Interviewer: The target is a CBM2 domain-containing protein from Streptosporangiaceae, possibly one domain of a longer chain, and the binder is a nanobody. Both are numbered sequentially along the chains shown.
Target sequence: MRLTRFRPGRFEAEVTIENTGAAPLNQWYVQWMMPMGITMTRAWHGMKMQSGPVGMIHAPESSPRLAPGKKASARFTATLKKGEDRPRFTDVTCG
Starting binder sequence: EVQLVESGGGLVQAGGSLRLSCVASGITLSEQVLAWYRQPPGNERDWVATIFGERTFYADSVKGRFTVSRDNAKNTLYLQMNSLEPEDTATYYCWDMHSKIWGQGTLVTVSS

In silico complex, binder last:
Amino acid sequence: MRLTRFRPGRFEAEVTIENTGAAPLNQWYVQWMMPMGITMTRAWHGMKMQSGPVGMIHAPESSPRLAPGKKASARFTATLKKGEDRPRFTDVTCG
Amino acid sequence: EVQLVESGGGLVQAGGSLRLSCVASGITLSEQVLAWYRQPPGNERDWVATIFGERTFYADSVKGRFTVSRDNAKNTLYLQMNSLEPEDTATYYCWDMHSKIWGQGTLVTVSS
């Protein structure tokens, strides 16, 4: 994951997943932890999900599979409290 | 078929306690990101609590009063609600992030 744009009260980030395994991933996802107070607002090339400080991008219905050796990329926007610094994304997992 | 079924709601006086249960079928709850949400009458669903592995997180309005937990042997998510206030009145839903499945809800009414 990487932060692509940061402004007071909001940011944009990019999520990339690569299937390094031998079998296809069905309905792939990327999940992470982020500071409390962040709200994901929009996503592109993936579906956003959130539960408190847990964020997720999962495969869009139109492209649910990720073949071995392939990558997928998604982008999302979010809000945070004004005055908060750039968020750190931790505990990044994918499948 | 994946299902989540909440139970344990009811009428309770302010200051009282209730424990809600959410029994899962069709999925194994261990290592899932699980949450409780509540919908007060005439309002949108609000996030209440999340459990992920051994870590728990709470909305500010319930922190210190509510405890989320999981019993993997029973495939059940719990919400222990203490020091209940009339503003806790809502339909409570459990939610599994990965399957995107909601339960049907259980009504909690807290009288003053």
How does the starting design sit?

Designer: Every structure here, and every verdict that a change raises, lowers or preserves binding, is computed rather than measured. In the model, the nanobody covers target strands rich in methionine. From CDR3, W95 lies against the target's M49 and S51, M97 reaches M49, Q50, V54 and M56, H98 touches Y29 and M56 and hydrogen-bonds to Q31, and K100 rests on M49 and H58. From CDR2, T50 hydrogen-bonds to S51, F52 and F57 cover M33, and R55 forms a salt bridge with D91. V33 in CDR1 meets V54, while framework residues Y37 and W47 add a hydrogen bond to the backbone of Q50 and packing on M36, G52 and P53. A mutant becomes the new parent sequence only if it is predicted to bind better.

Interviewer: Imagine a mutant that differs from the parent sequence only by F57Y in CDR2 and M97L in CDR3. How would its affinity compare?

Designer: Lower than the parent's, by prediction. F57 starts on the target's M33 and P53, and M97 on M49, Q50, V54 and M56. The model gives no reliable placement for either new side chain, so the contacts can't explain the drop. Leucine is nonpolar like methionine but branched, which may fit less well.

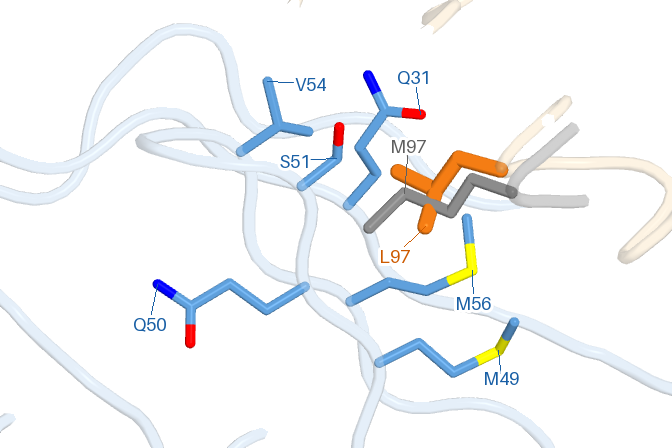
Close-up of M97L, with the old side chain in gray, the new one in orange and target residues Q31, M49, Q50, S51, V54 and M56 in blue. The close-ups each come from a single predicted structure, whose polar contacts are dashed; only those that persist from model to model count as bonds in the text.

Interviewer: Suppose F52N in CDR2 and K100I in CDR3 are introduced together. What happens to binding?

Designer: It is predicted to improve, so N52 and I100 enter the parent sequence. F52 leaves its packing on M33, and N52 only grazes the target's Q31, M33 and V54. I100 keeps K100's contacts with M49 and H58. Elsewhere, W47 gains a hydrogen bond to S51, and M97's backbone gains one to H58. A plausible reason is that isoleucine suits M49 better than a charged lysine does, though the two mutations aren't separated.

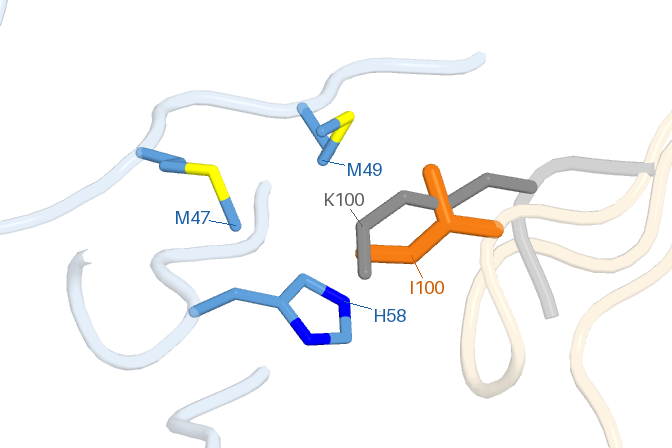
Close-up of K100I beside target residues M47, M49 and H58.

Interviewer: Should I expect T50F in CDR2 with M97V in CDR3 to leave binding intact, or change it?

Designer: Change it, much for the worse, according to the prediction. T50 hydrogen-bonds to S51 and to its backbone. M97 packs on M49, Q50, S51, V54 and M56. Neither replacement settles into a dependable position. Phenylalanine can't make threonine's side-chain hydrogen bonds, and valine is shorter than methionine; either could contribute.

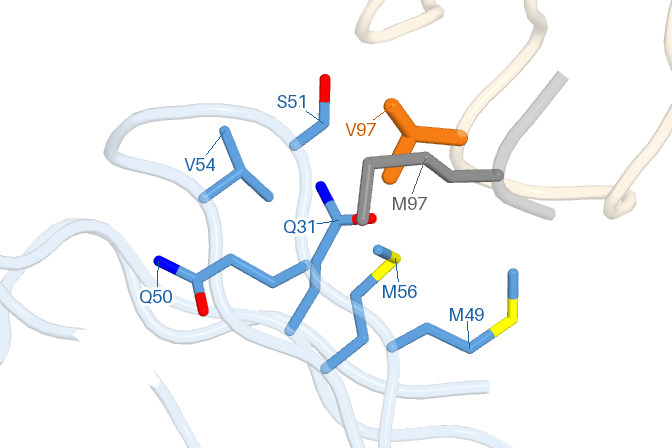
Close-up of M97V near target residues Q31, M49, Q50, S51, V54 and M56.

Interviewer: Is the mutant with T50W and Y58G, both in CDR2, worth pursuing for binding?

Designer: No, it is predicted to bind far worse. T50 holds its hydrogen bonds to the target's S51, whereas Y58 has only a faint touch on M36. The modelled positions of W50 and G58 aren't trustworthy. My inference is that tryptophan is simply too large for threonine's place, but glycine's share remains unknown.

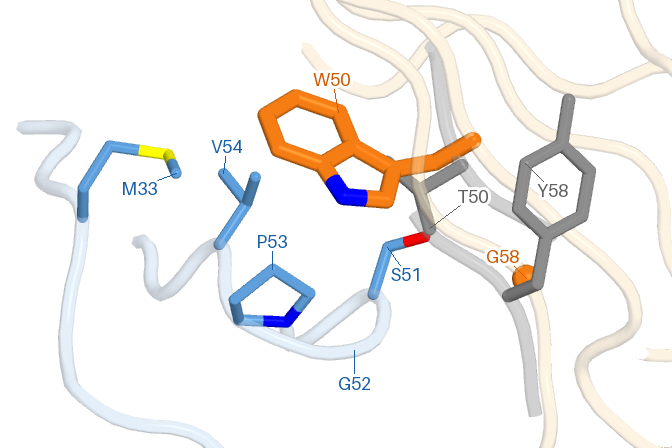
Close-up of T50W and Y58G near target residues M33, S51, G52, P53 and V54.

Interviewer: Characterise the effect of M97I and I100V, both in CDR3.

Designer: Strongly unfavourable: predicted binding suffers badly. I97 still packs on the target's Q50, V54 and M56, but loses M49, S51 and the backbone hydrogen bond to H58. V100 keeps M49 and loses H58. T50 gains packing on S51, while W47 loses its hydrogen bond there. Both new side chains are nonpolar, so the likelier problem is shape and reach: isoleucine is branched, and valine is smaller than isoleucine.

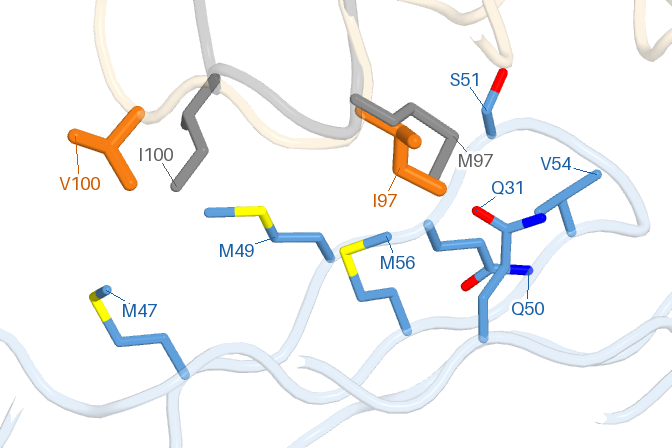
Close-up of M97I and I100V near target residues Q31, M47, M49, Q50, S51, V54 and M56.

Interviewer: True or false: N52K with F57D, both in CDR2, boosts the binder's affinity.

Designer: False; predicted affinity goes down. K52 actually gains contacts, packing on the target's M33 and V54 and hydrogen-bonding to the backbone of D91. D57 keeps P53 but gives up M33. M97 swaps packing on S51 for packing on G55. Replacing an aromatic ring with a charged acid beside M33 is a reasonable suspect, though the pair can't be untangled.

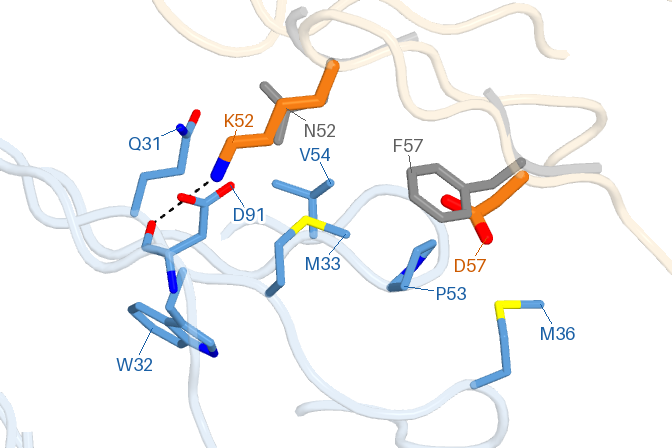
Close-up of N52K and F57D near target residues Q31, W32, M33, M36, P53, V54 and D91.

Interviewer: Now a mutant differing from the parent sequence only by T50S and Y58R in CDR2. How does its affinity compare?

Designer: It is expected to be lower. Yet S50 keeps both of T50's hydrogen bonds, to S51 and to its backbone, and R58 grazes the target's M36 just as Y58 does. The listed contacts don't explain the loss.

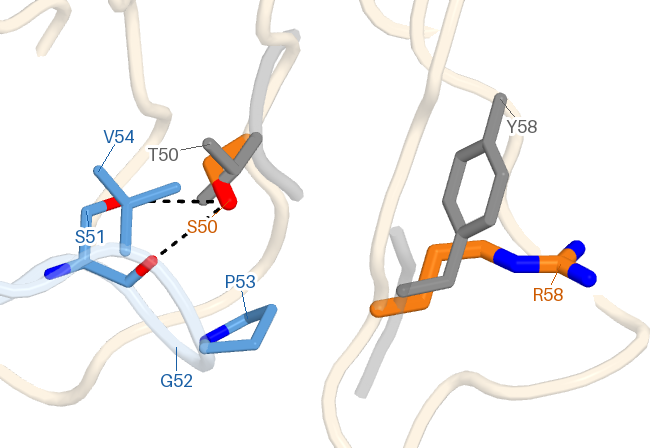
Close-up of T50S and Y58R near target residues S51, G52, P53 and V54.

Interviewer: Suppose V33I in CDR1 joins T50S in CDR2. What happens to binding?

Designer: It probably weakens a great deal, the model says. V33 packs on the target's V54, and T50 hydrogen-bonds to S51. With both replaced, neither residue has a placement I can rely on. Isoleucine is larger than valine and serine smaller than threonine, so fit may be upset, but that is only a guess.

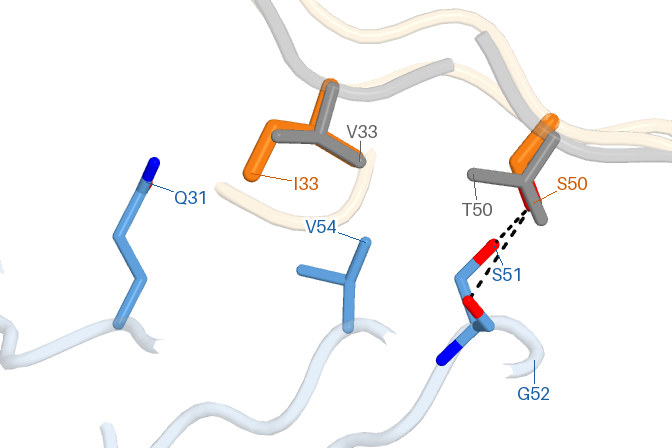
Close-up of T50S and V33I near target residues Q31, S51, G52 and V54.

Interviewer: And V33I with A35V, both in CDR1: does binding stay intact, or change?

Designer: It changes for the worse, by prediction. That is surprising from the contacts, which grow: I33 keeps V54 and adds the target's Q31, and V35 packs on S51, where A35 has only a light touch. Perhaps the extra bulk costs more than it earns, but the contacts don't show how.

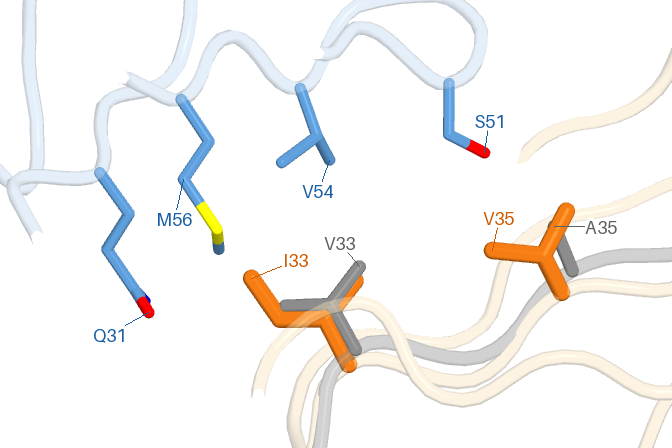
Close-up of V33I and A35V near target residues Q31, S51, V54 and M56.

Interviewer: Is the mutant with F57Y and Y58S in CDR2 worth pursuing for binding?

Designer: Not for binding; it is predicted to be about the same, and the parent sequence stays. Y57 packs on the target's M33 and P53 as F57 does, and S58 touches M36 as lightly as Y58. Tyrosine keeps the aromatic ring, which plausibly is what matters at 57.

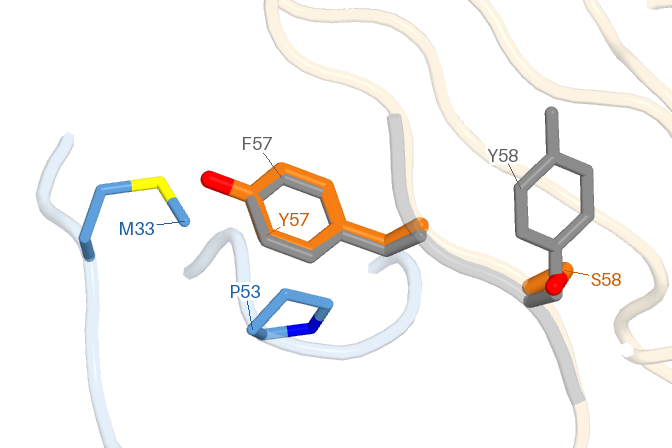
Close-up of F57Y and Y58S near target residues M33 and P53.

Interviewer: Characterise the effect of N52L in CDR2 with I100S in CDR3.

Designer: Unfavourable: predicted binding suffers. L52 makes the same faint contacts as N52, with the target's Q31, M33 and V54. S100 loses H58 and only brushes M49. Also gone are W95's packing on M49, W47's hydrogen bond to S51 and M97's backbone hydrogen bond to H58. A small polar serine likely makes a poor partner for M49, although N52L may share the blame.

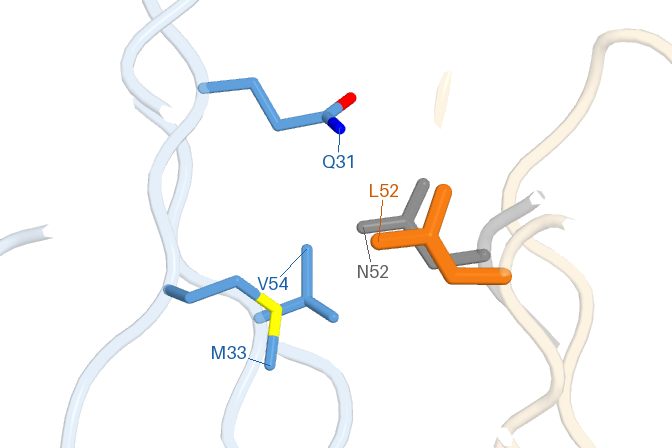
Close-up of N52L near target residues Q31, M33 and V54.

Interviewer: True or false: N52L with H98Y, in CDR2 and CDR3, boosts affinity.

Designer: False; predicted affinity drops sharply. L52 now packs on the target's M33. Y98 keeps the hydrogen bond to Q31 and contact with M56, and adds packing on Q31, but loses Y29. M97 gains G55, and W47 loses its hydrogen bond to S51. Tyrosine is bulkier than histidine and may crowd this spot, but the two mutations aren't isolated.

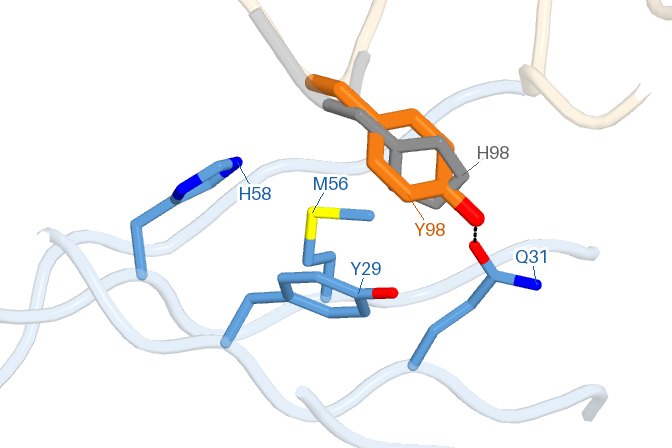
Close-up of H98Y near target residues Y29, Q31, M56 and H58.

Interviewer: Next, a mutant differing only by E31N in CDR1 and M97Q in CDR3. How does its affinity compare?

Designer: Much lower, by prediction. Position 31 has no steady target contact before or after. Q97 hydrogen-bonds to the target's Q31, still packs on M56 and keeps its backbone hydrogen bond to H58, but loses M49, Q50, S51 and V54. H98 loses its hydrogen bond to Q31 and its packing on M56, and W47 its hydrogen bond to S51; W95 gains M56. Glutamine's polar end probably suits the methionines less well.

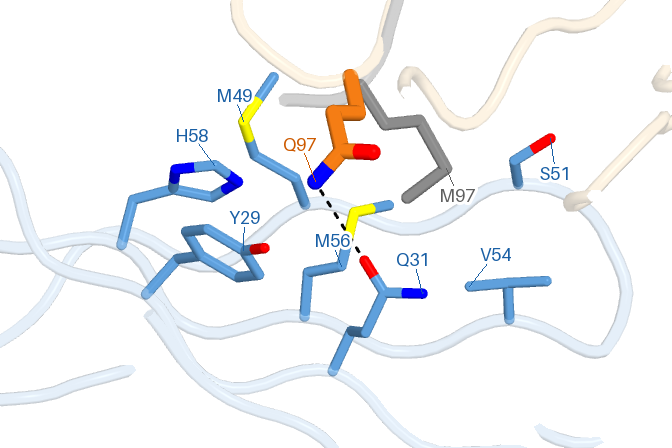
Close-up of M97Q near target residues Y29, Q31, M49, S51, V54, M56 and H58.

Interviewer: Suppose Y58V in CDR2 and M97R in CDR3 are introduced. What happens?

Designer: Binding is predicted to weaken severely. Y58 offers only a slight touch on the target's M36, while M97 covers M49, Q50, S51, V54 and M56. Neither V58 nor R97 is placed with confidence. A positive charge in a largely nonpolar patch is a likely liability.

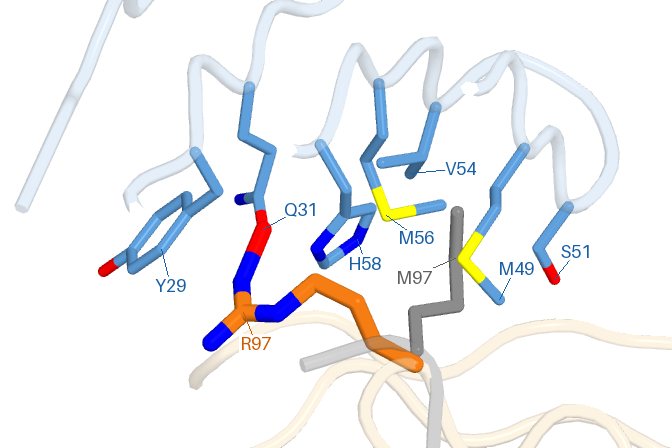
Close-up of M97R near target residues Y29, Q31, M49, S51, V54, M56 and H58.

Interviewer: Should I expect L29I in CDR1 with H98N in CDR3 to leave binding intact, or change it?

Designer: Change it, for the better, the prediction says, so I29 and N98 join the parent sequence. Position 29 has no steady target contact either way. H98 packs on the target's Y29 and M56 and hydrogen-bonds to Q31; N98 gives up M56 but hydrogen-bonds to both Y29 and Q31. V33 gains M56, Y37 gains a hydrogen bond to S51, and T50 trades its hydrogen bond to S51 for packing there, keeping the one to its backbone. W47 loses its hydrogen bond to S51. Asparagine's small polar side chain plausibly suits these two polar partners.

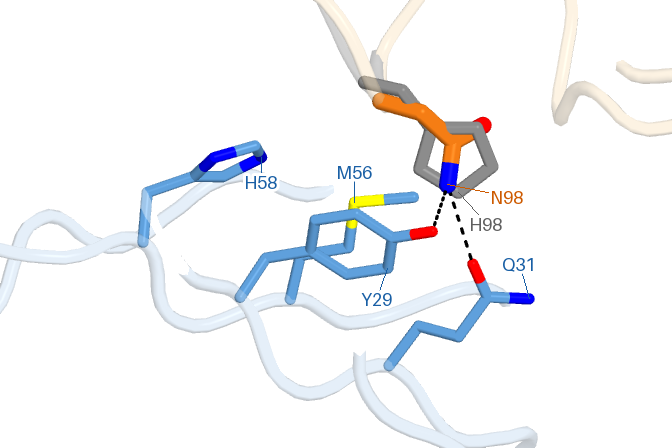
Close-up of H98N near target residues Y29, Q31, M56 and H58.

Interviewer: Is the mutant with W95M and M97Y, both in CDR3, worth pursuing for binding?

Designer: No, it is predicted to bind far worse. Y97 keeps all of M97's contacts and adds a hydrogen bond to the backbone of the target's Q50. M95, however, merely skims M49, where W95 packs. T50 regains its hydrogen bond to S51, but Y37 loses one there and N98 loses one to Y29. Losing tryptophan's broad aromatic surface may be the main cost, though Y97 isn't cleared.

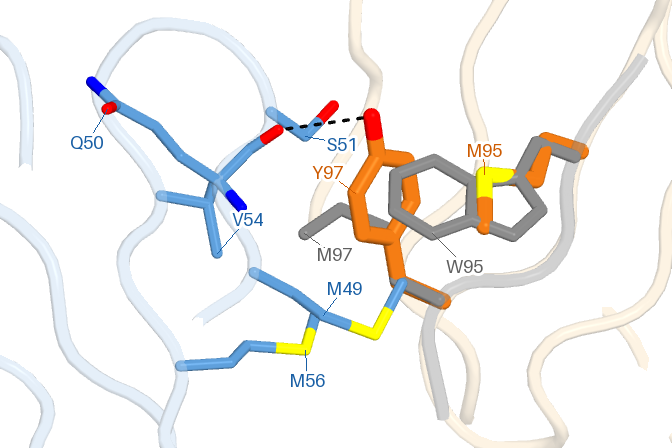
Close-up of M97Y and W95M near target residues M49, Q50, S51, V54 and M56.

Interviewer: Characterise the effect of F57Y in CDR2 with M97N in CDR3.

Designer: Strongly unfavourable: binding is predicted to suffer badly. F57 packs on the target's M33 and P53, and M97 on M49, Q50, S51 and M56. Neither new residue gets a credible pose. Since F57Y looks harmless alongside Y58S, suspicion falls on N97, which is shorter and more polar than methionine.

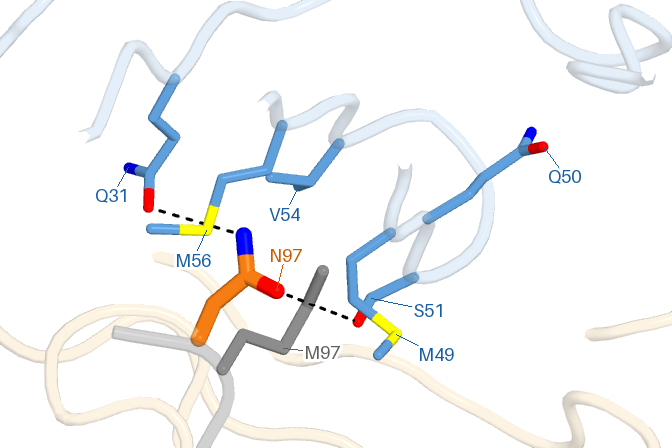
Close-up of M97N near target residues Q31, M49, Q50, S51, V54 and M56.

Interviewer: Which design stands as the overall best?

Designer: The parent sequence carrying L29I, F52N, H98N and K100I. It is predicted to bind far better than the start, though confidence in its modelled interface is only moderate.
Final binder sequence: EVQLVESGGGLVQAGGSLRLSCVASGITISEQVLAWYRQPPGNERDWVATINGERTFYADSVKGRFTVSRDNAKNTLYLQMNSLEPEDTATYYCWDMNSIIWGQGTLVTVSS

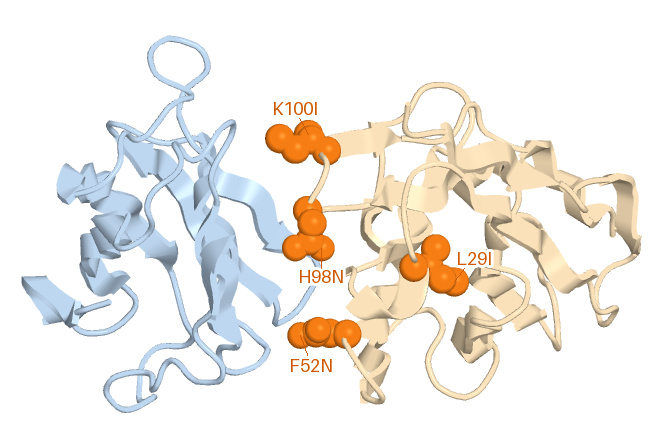
The whole final complex, with the target in pale blue, the binder in pale orange and the side chains that differ from the start as orange spheres.

Interviewer: So what does this target want from a binder?

Designer: The predictions favor a long, unbranched, nonpolar side chain at 97, facing the target's methionines. Leucine, valine, isoleucine, glutamine, arginine, tyrosine and asparagine all appear in weaker mutants, each with a companion mutation. Position 100 favors isoleucine against M49 and H58; valine and serine both accompany losses. At 98, small, polar asparagine looks suited to Y29 and Q31, while tyrosine appears in a loss.

Keep threonine at 50, beside S51: phenylalanine, tryptophan and even serine all come with losses. Keep valine at 33, since isoleucine appears in two weaker mutants. An aromatic at 57 suits M33 and P53, and W95 looks worth keeping on M49. Asparagine at 52 is the safer choice over lysine or leucine, though its own contribution isn't isolated. R55 pairs its charge with D91, but no mutation tests it.

Avoid charge or extra polarity at 97, bulky aromatics at 50, and trusting contact gains alone: several mutants add contacts and are still predicted to bind worse.